# Substitutions in a minibinder against D,D-heptose 1,7-bisphosphate phosphatase

The target is D,D-heptose 1,7-bisphosphate phosphatase from Actinomycetes. The binding site spans helices, a short stretch of strand and neighbouring loops, and the binder is a helical protein of 75 residues. All structures and binding effects described here are computed, and none is measured in the laboratory.

Target sequence: MFLDRDGTLTEPRHYPSQPGDLVLQPDIGPPLRALQHAGWALVVVTNQSGVARGLFTLRSLDAMHERLGALLAAQDVRLDGIYACPHHPNGTVPAYCKPCPCRKPAPGMLYQAAHDLELDRIRSWTVGDSSCDIAAGQAAGTRTALVGTFPHSGELPDIHRPTTAEVLHTVLRTPS

Starting binder: QSFEELVEEERQNPDMQRFVRLARELRAIYRNNRGGNPSPAVRRRIRELQGKRAKIRDGYDLEFKTFYGIVRELV

Predicted complex (target, then binder):
């Protein structure tokens, strides 16, 4: 299962830059545990253009993801991997100021994660709160799930529910 | 050109050989850190490996499906 971070696993914020900025979405612990017990790999796939924009460093991003791991561990949930794209074509940090095929809506991080963790993309789900998540998931050949209450203006997802917990419960009830 | 011919061509490509070595190292790290909370040093190494592979991938003009199909055969 490929999971967006901001707005999906964590409450949305304008460029979270430190561990204390990360807050889990409500009620996601039980369905994530159930998915994990059912044999699903749990993989974070996130655009982090704040690195390219000079808003925080890769070291700060690592500290944030250490905190995310700790928050999920308190819910008895373990991530199998974290994939973050630090690039943006309009960034200010020269090393990351470029287009990247790993940046969603491009599917690069999904292909990399599936290869590294030996996952079947066709039997996988991509879960996110934006059109770029749905587009990346579809480009990688996954099933797609959209989180949110607002009308979606992009590619049509396979399922759409108001909250992350509801999406995860729906996936648990969906045959593989 | 057949997929099997492309795989054999890429087996001899130094860039693909380097990509495969980095991919094997990353798989080993994931296997050794299953169900874990990896240390800051391990997290930095994972990010470094992901970045190096992304740079090599950027040099290819292949669809993602074809590229990772080749990598699967070589890993």
């Amino acid at each position: 299962m490929f999971l967006d971070r901001d707005g999906t696993l964590t409450e949305p914020r304008h460029y979270p830059s430190q561990p204390g900025d990360l807050v889990l979405q409500p009620d996601i612990g039980p369905p994530l545990r159930a998915l994990q017990h059912a044999g699903w790999a749990l993989v974070v796939v996130t655009n982090q253009s704040g690195v390219a924009r000079g808003l925080f460093t890769l070291r700060s991003l690592d500290a944030m993801h250490e905190r995310l791991g700790a928050l999920l561990a308190a819910q008895d949930v373990r991530l199998d991997g974290i994939y973050a794209c630090p690039h943006h074509p309009n960034g200010t940090v020269p090393a990351y100021c470029k287009p990247c095929p790993c940046r969603k809506p491009a599917p690069g991080m999904l292909y990399q994660a599936a290869h590294d963790l030996e996952l079947d993309r066709i039997r996988s789900w991509t879960v996110g709160d934006s059109s770029c998540d749905i587009a990346a998931g579809q480009a990688a050949g996954t099933r797609t799930a959209l989180v949110g209450t607002f009308p979606h203006s992009g590619e049509l997802p396979d399922i759409h529910r108001p909250t992350t917990a509801e999406v995860l419960h729906t996936v648990l009830r969906t045959p593989s | 050109q057949s997929f099997e011919e492309l795989v054999e061509e890429e087996r001899q490509n130094p860039d693909m050989q380097r990509f495969v070595r980095l991919a094997r190292e990353l798989r080993a790290i994931y296997r050794n850190n299953r169900g874990g909370n990896p240390s800051p040093a391990v997290r930095r190494r994972i990010r470094e490996l992901q970045g190096k592979r992304a740079k090599i991938r950027d040099g290819y003009d292949l669809e993602f499906k074809t590229f990772y199909g080749i990598v699967r055969e070589l890993v």

Each variant is compared with the baseline, the best design up to that point. Residues belong to the binder unless marked as the target's.

## Y68A

Y68A renders the binder far less sticky toward the target in the prediction. In helix 4, the tyrosine lies against target Y111, Q112 and H115. With alanine, no reliable bound arrangement emerges, which suggests that the interface depends on the broad surface of the ring.

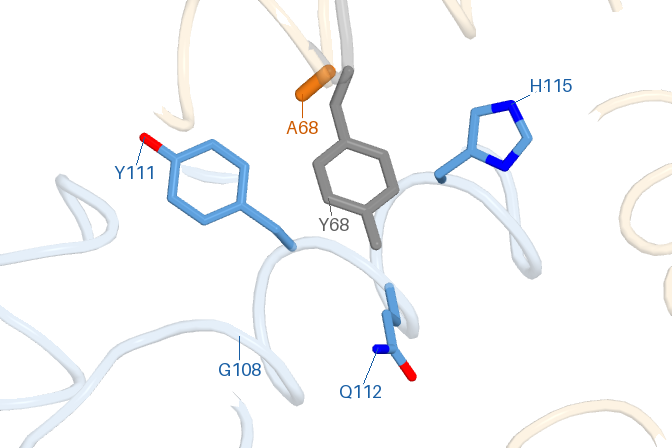
Y68A is overlaid on the earlier pose near target Y111, Q112 and H115, with the old side chain gray, the new one orange and target residues blue. The close-ups each come from a single predicted structure, whose polar contacts are dashed; the text counts only contacts that most of the models share.

## A23K

A23K leaves the predicted hold on the target much looser. The alanine, in helix 2, only grazes target H115, and the lysine variant cannot be placed with confidence. A long, charged side chain may not fit this close to the target helix.

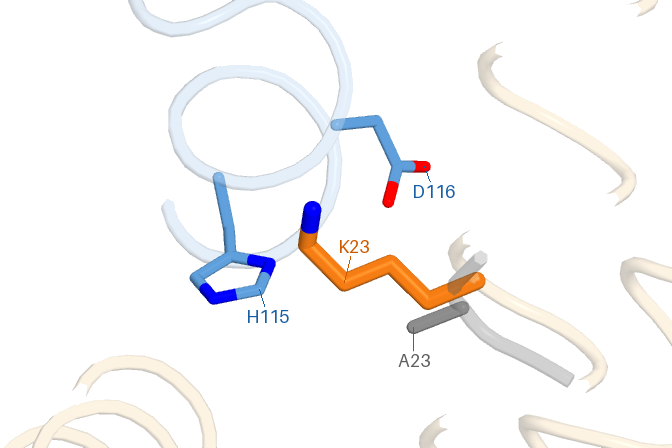
A23K is shown beside target H115 and D116.

## R72D

R72D raises predicted affinity and becomes the new baseline. The arginine in helix 4 makes only marginal contact with target H115, whereas aspartate forms a hydrogen bond to it. A short carboxylate can accept a hydrogen bond from the histidine ring, which probably makes it the better partner.

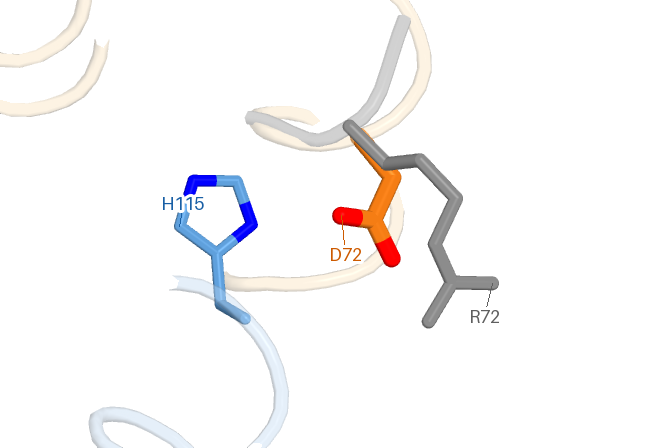
R72D is shown with target H115.

## R53E

R53E makes the modelled binder far less sticky. The arginine, in helix 3, rests against target Q112 and forms a salt bridge with target D116, while the glutamate variant has no dependable pose. Reversing the charge likely turns attraction to that aspartate into repulsion.

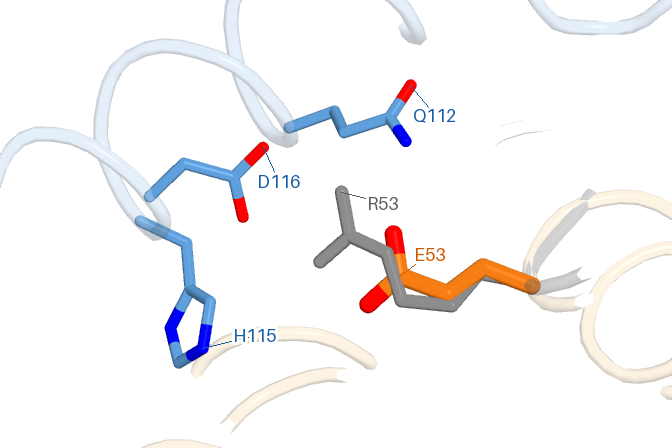
R53E is overlaid on the earlier pose near target Q112, H115 and D116.

## V75H

V75H greatly loosens the computed hold. The C-terminal valine just brushes target H115, yet with histidine the binder's placement becomes uncertain. So light a contact does not explain so large a loss.

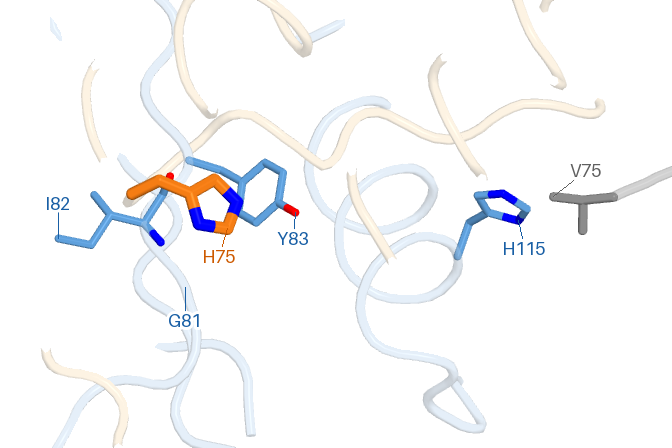
V75H is overlaid on the earlier pose with target G81, I82, Y83 and H115.

## R31K

R31K keeps predicted affinity near baseline and is not retained. The helix 2 arginine forms a salt bridge with target E118, but lysine finds no lasting partner. Elsewhere, D58 gains contact with target P101. The bridge appears either dispensable or offset by that gain.

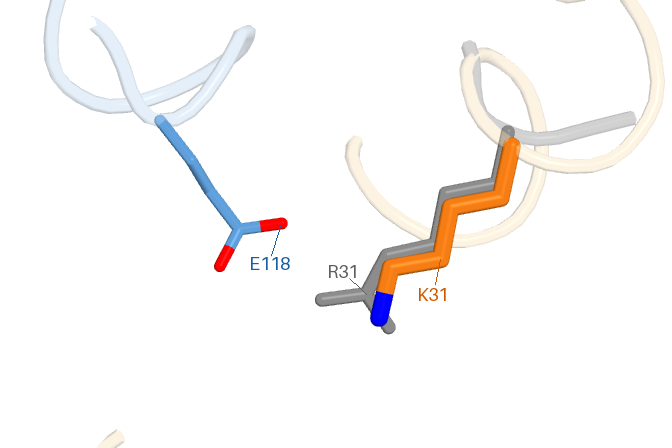
R31K is shown with target E118.

## Y68V

Y68V is predicted to render the binder far less sticky. Valine only skims target Y111 and H115 and loses the tyrosine's contact with target Q112. The salt bridge from R27 to target E118 and the contact of Q50 with target Y83 also disappear. Together with Y68A, this suggests that a small hydrophobic group cannot cover the patch.

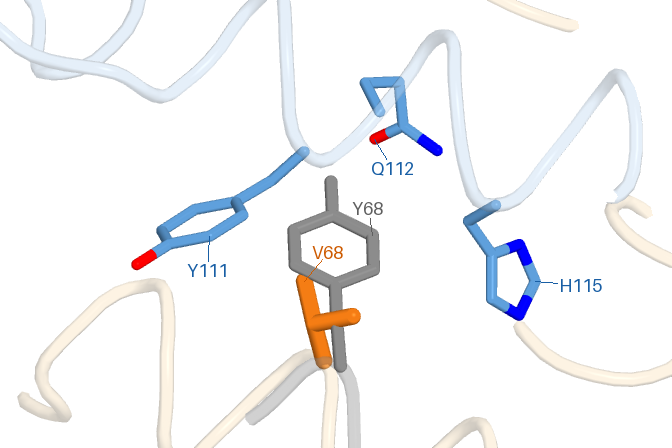
Y68V is shown against target Y111, Q112 and H115.

## R43W

R43W tightens the predicted hold and joins R72D in the baseline. The helix 3 arginine lies against target E66, whereas tryptophan settles on the target strand at G81 and I82. P40 picks up contact with target E66, and G35 loses its backbone hydrogen bond to target R78. Glycine has no side chain, so the strand plausibly offers room for a flat indole ring.

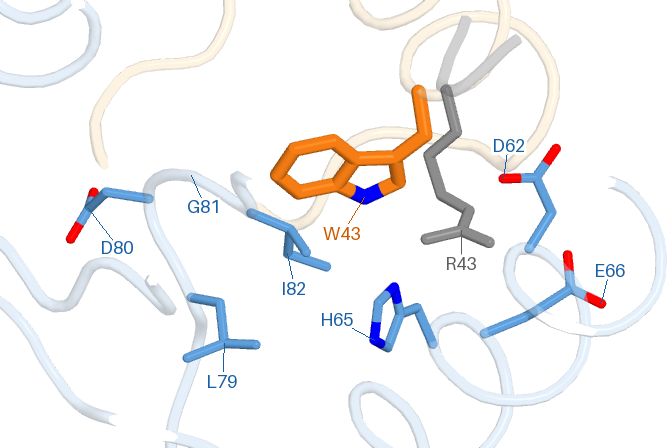
R43W is shown among target residues including E66, L79, G81 and I82.

## W43V

W43V lowers computed affinity, so tryptophan stays. Valine keeps no stable contact with the target, and P40 parts from target E66. A new hydrogen bond from R57 to target Q112 does not make up the difference. Valine is probably too short to reach the strand.

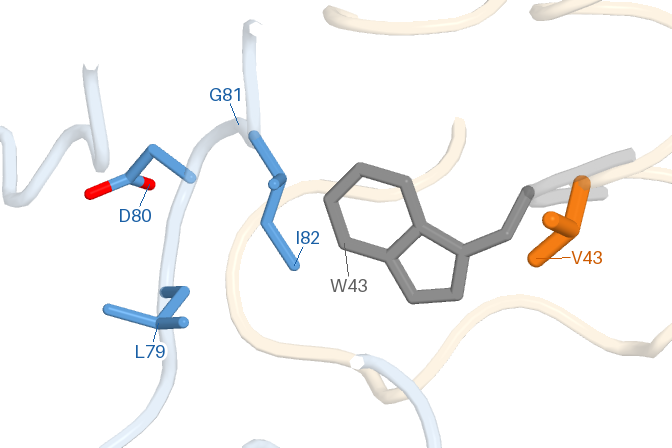
W43V is shown beside target L79, D80, G81 and I82.

## R47A

R47A leaves the modelled binder less sticky. The arginine in helix 3 lies along target D62 and forms a salt bridge with it, while alanine makes no persistent contact. Losing this charge pair is the likely cost.

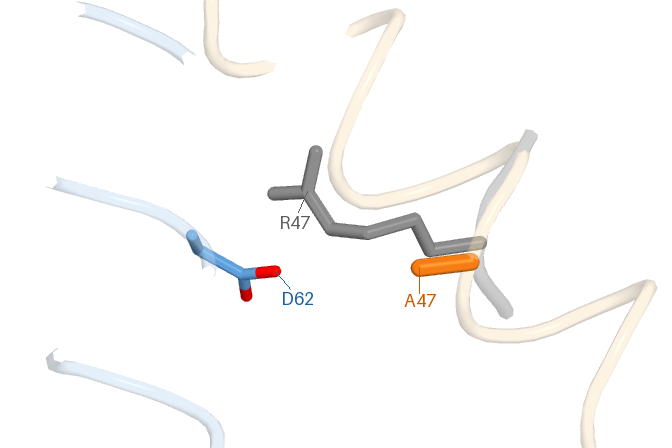
R47A is shown with target D62.

## F64H

F64H leaves the predicted hold about as it was and is not carried forward. In helix 4, phenylalanine contacts target P101, G108 and Y111. Histidine keeps the latter contacts and trades target P101 for P107, so the position seems to tolerate a more polar ring.

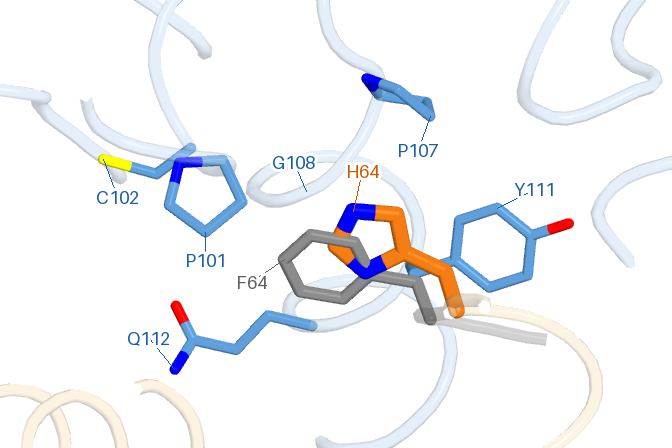
F64H is shown near target P101, P107, G108 and Y111.

## F64T

F64T raises predicted affinity and enters the baseline. Threonine sits against target P107 and Y111, giving up the phenylalanine's contacts with target P101 and G108. Elsewhere, R34 replaces R27 in pairing with target E118, and R57 meets target P101. P40 loses contact with target E66, as does W43 with target I82. The smaller side chain may let the binder seat differently, so the gain cannot be assigned to a single contact.

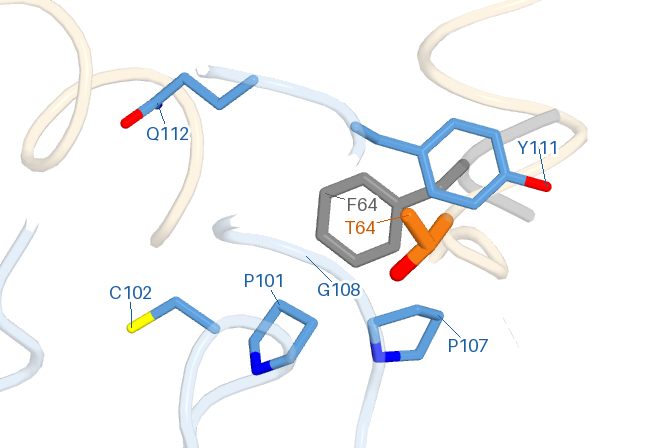
F64T is shown near target P101, P107, G108 and Y111.

## Y68W

Y68W makes the binder stickier in the prediction and is carried forward. Tryptophan covers target Y111, Q112 and H115, as tyrosine does, but lacks the hydrogen bond that tyrosine makes to target Q112 in the baseline. R27 regains its salt bridge with target E118. Given the losses with alanine and valine, a broad aromatic face seems to matter more here than the hydroxyl.

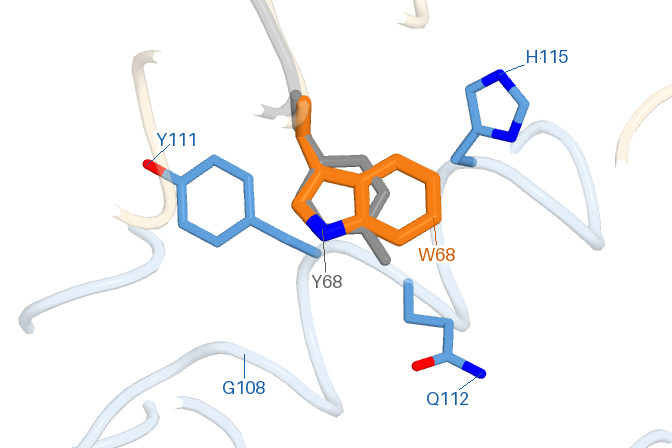
Y68W is shown against target G108, Y111, Q112 and H115.

## D58E

D58E leaves the computed hold essentially unchanged, and aspartate stays. Either acid at this helix 3 position forms a salt bridge with target K98. The flexible lysine presumably accommodates the extra methylene group.

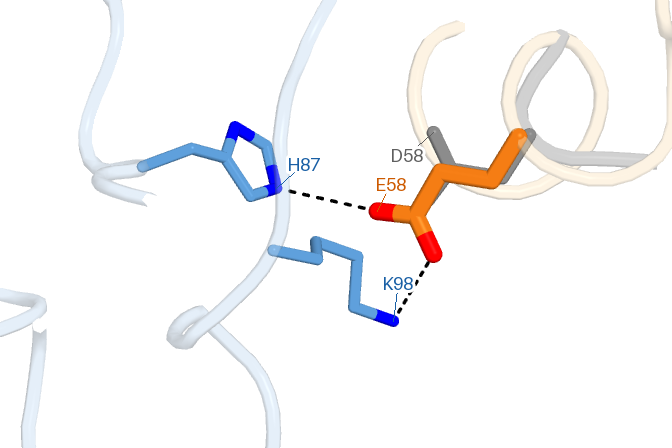
D58E is shown with target H87 and K98.

## E8R

E8R keeps expected affinity at about baseline and is not adopted. Neither side chain at this helix 1 position makes sustained contact with the target, which likely explains why the charge reversal matters so little.

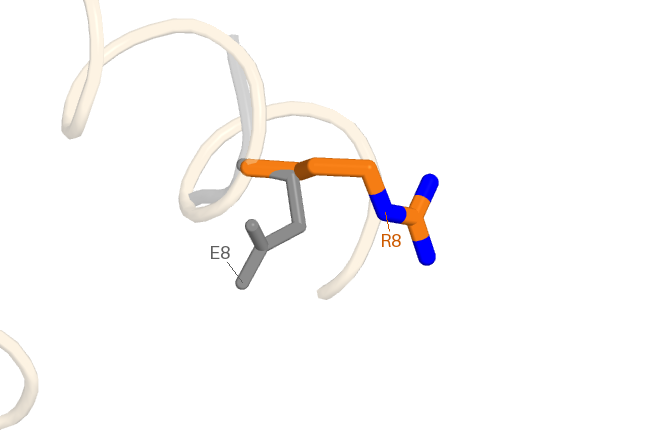
E8R is shown with no target residue close enough to draw.

## R57M

R57M renders the modelled binder about as sticky as before, so arginine remains. In helix 3, arginine lightly touches target P101, and methionine grazes target Q112 instead. Neither contact appears to contribute much.

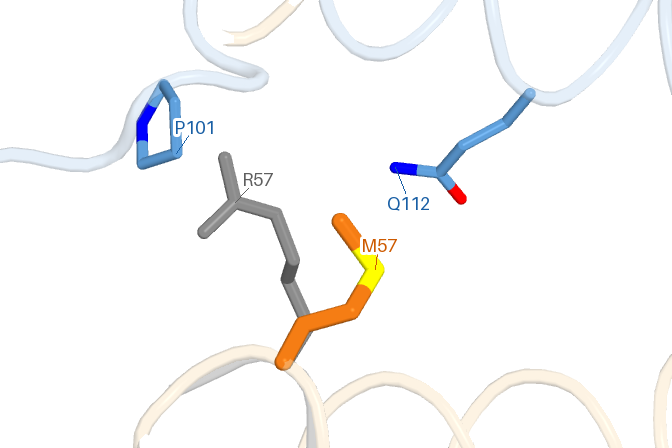
R57M is shown with target P101 and Q112.

## N37A

N37A leaves the predicted hold much as it was and is not retained. The loop asparagine rests on target R78, which alanine scarcely reaches, and R27 loses its salt bridge with target E118. Both interactions seem to be minor contributors.

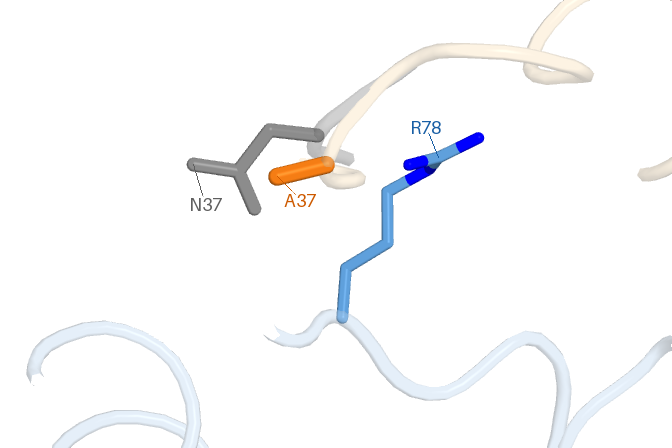
N37A is shown with target R78.

## R43W, F64T, Y68W and R72D combined

The best design overall carries R43W, F64T, Y68W and R72D. It is predicted to bind far better than the starting design, and its interface is modelled with confidence.

Final binder: QSFEELVEEERQNPDMQRFVRLARELRAIYRNNRGGNPSPAVWRRIRELQGKRAKIRDGYDLETKTFWGIVDELV

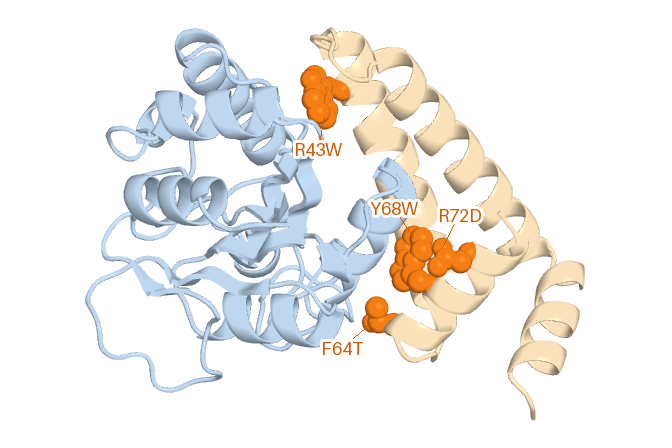
The whole final complex is shown with the target pale blue, the binder pale orange and the side chains changed by R43W, F64T, Y68W and R72D as orange spheres.

The predictions favor large aromatic side chains at both ends of the site: W68 against target Y111, Q112 and H115, and W43 against target L79 and G81 in the final complex. At position 64, beside target P107 and Y111, the smaller threonine fares better than either ring tested. Aspartate is preferred to arginine at position 72, although its hydrogen bond to target H115 is not among the final contacts.

They also favor positive charges opposite the target's acids, particularly R53 at target D116 and R47 at target D62 and E66. Target E118 is shared by R27, R31 and R34, and individual bridges there appear less critical. Either acid serves at position 58 opposite target K98. Y30 hydrogen-bonds to target Y83, and Q50 to the backbone of target I82, though no variant tests these positions.

The changes to avoid, on these predictions, are small side chains at positions 43 and 68, removal of the arginine side chain at 47, a negative charge at 53, lysine at 23 and histidine at 75.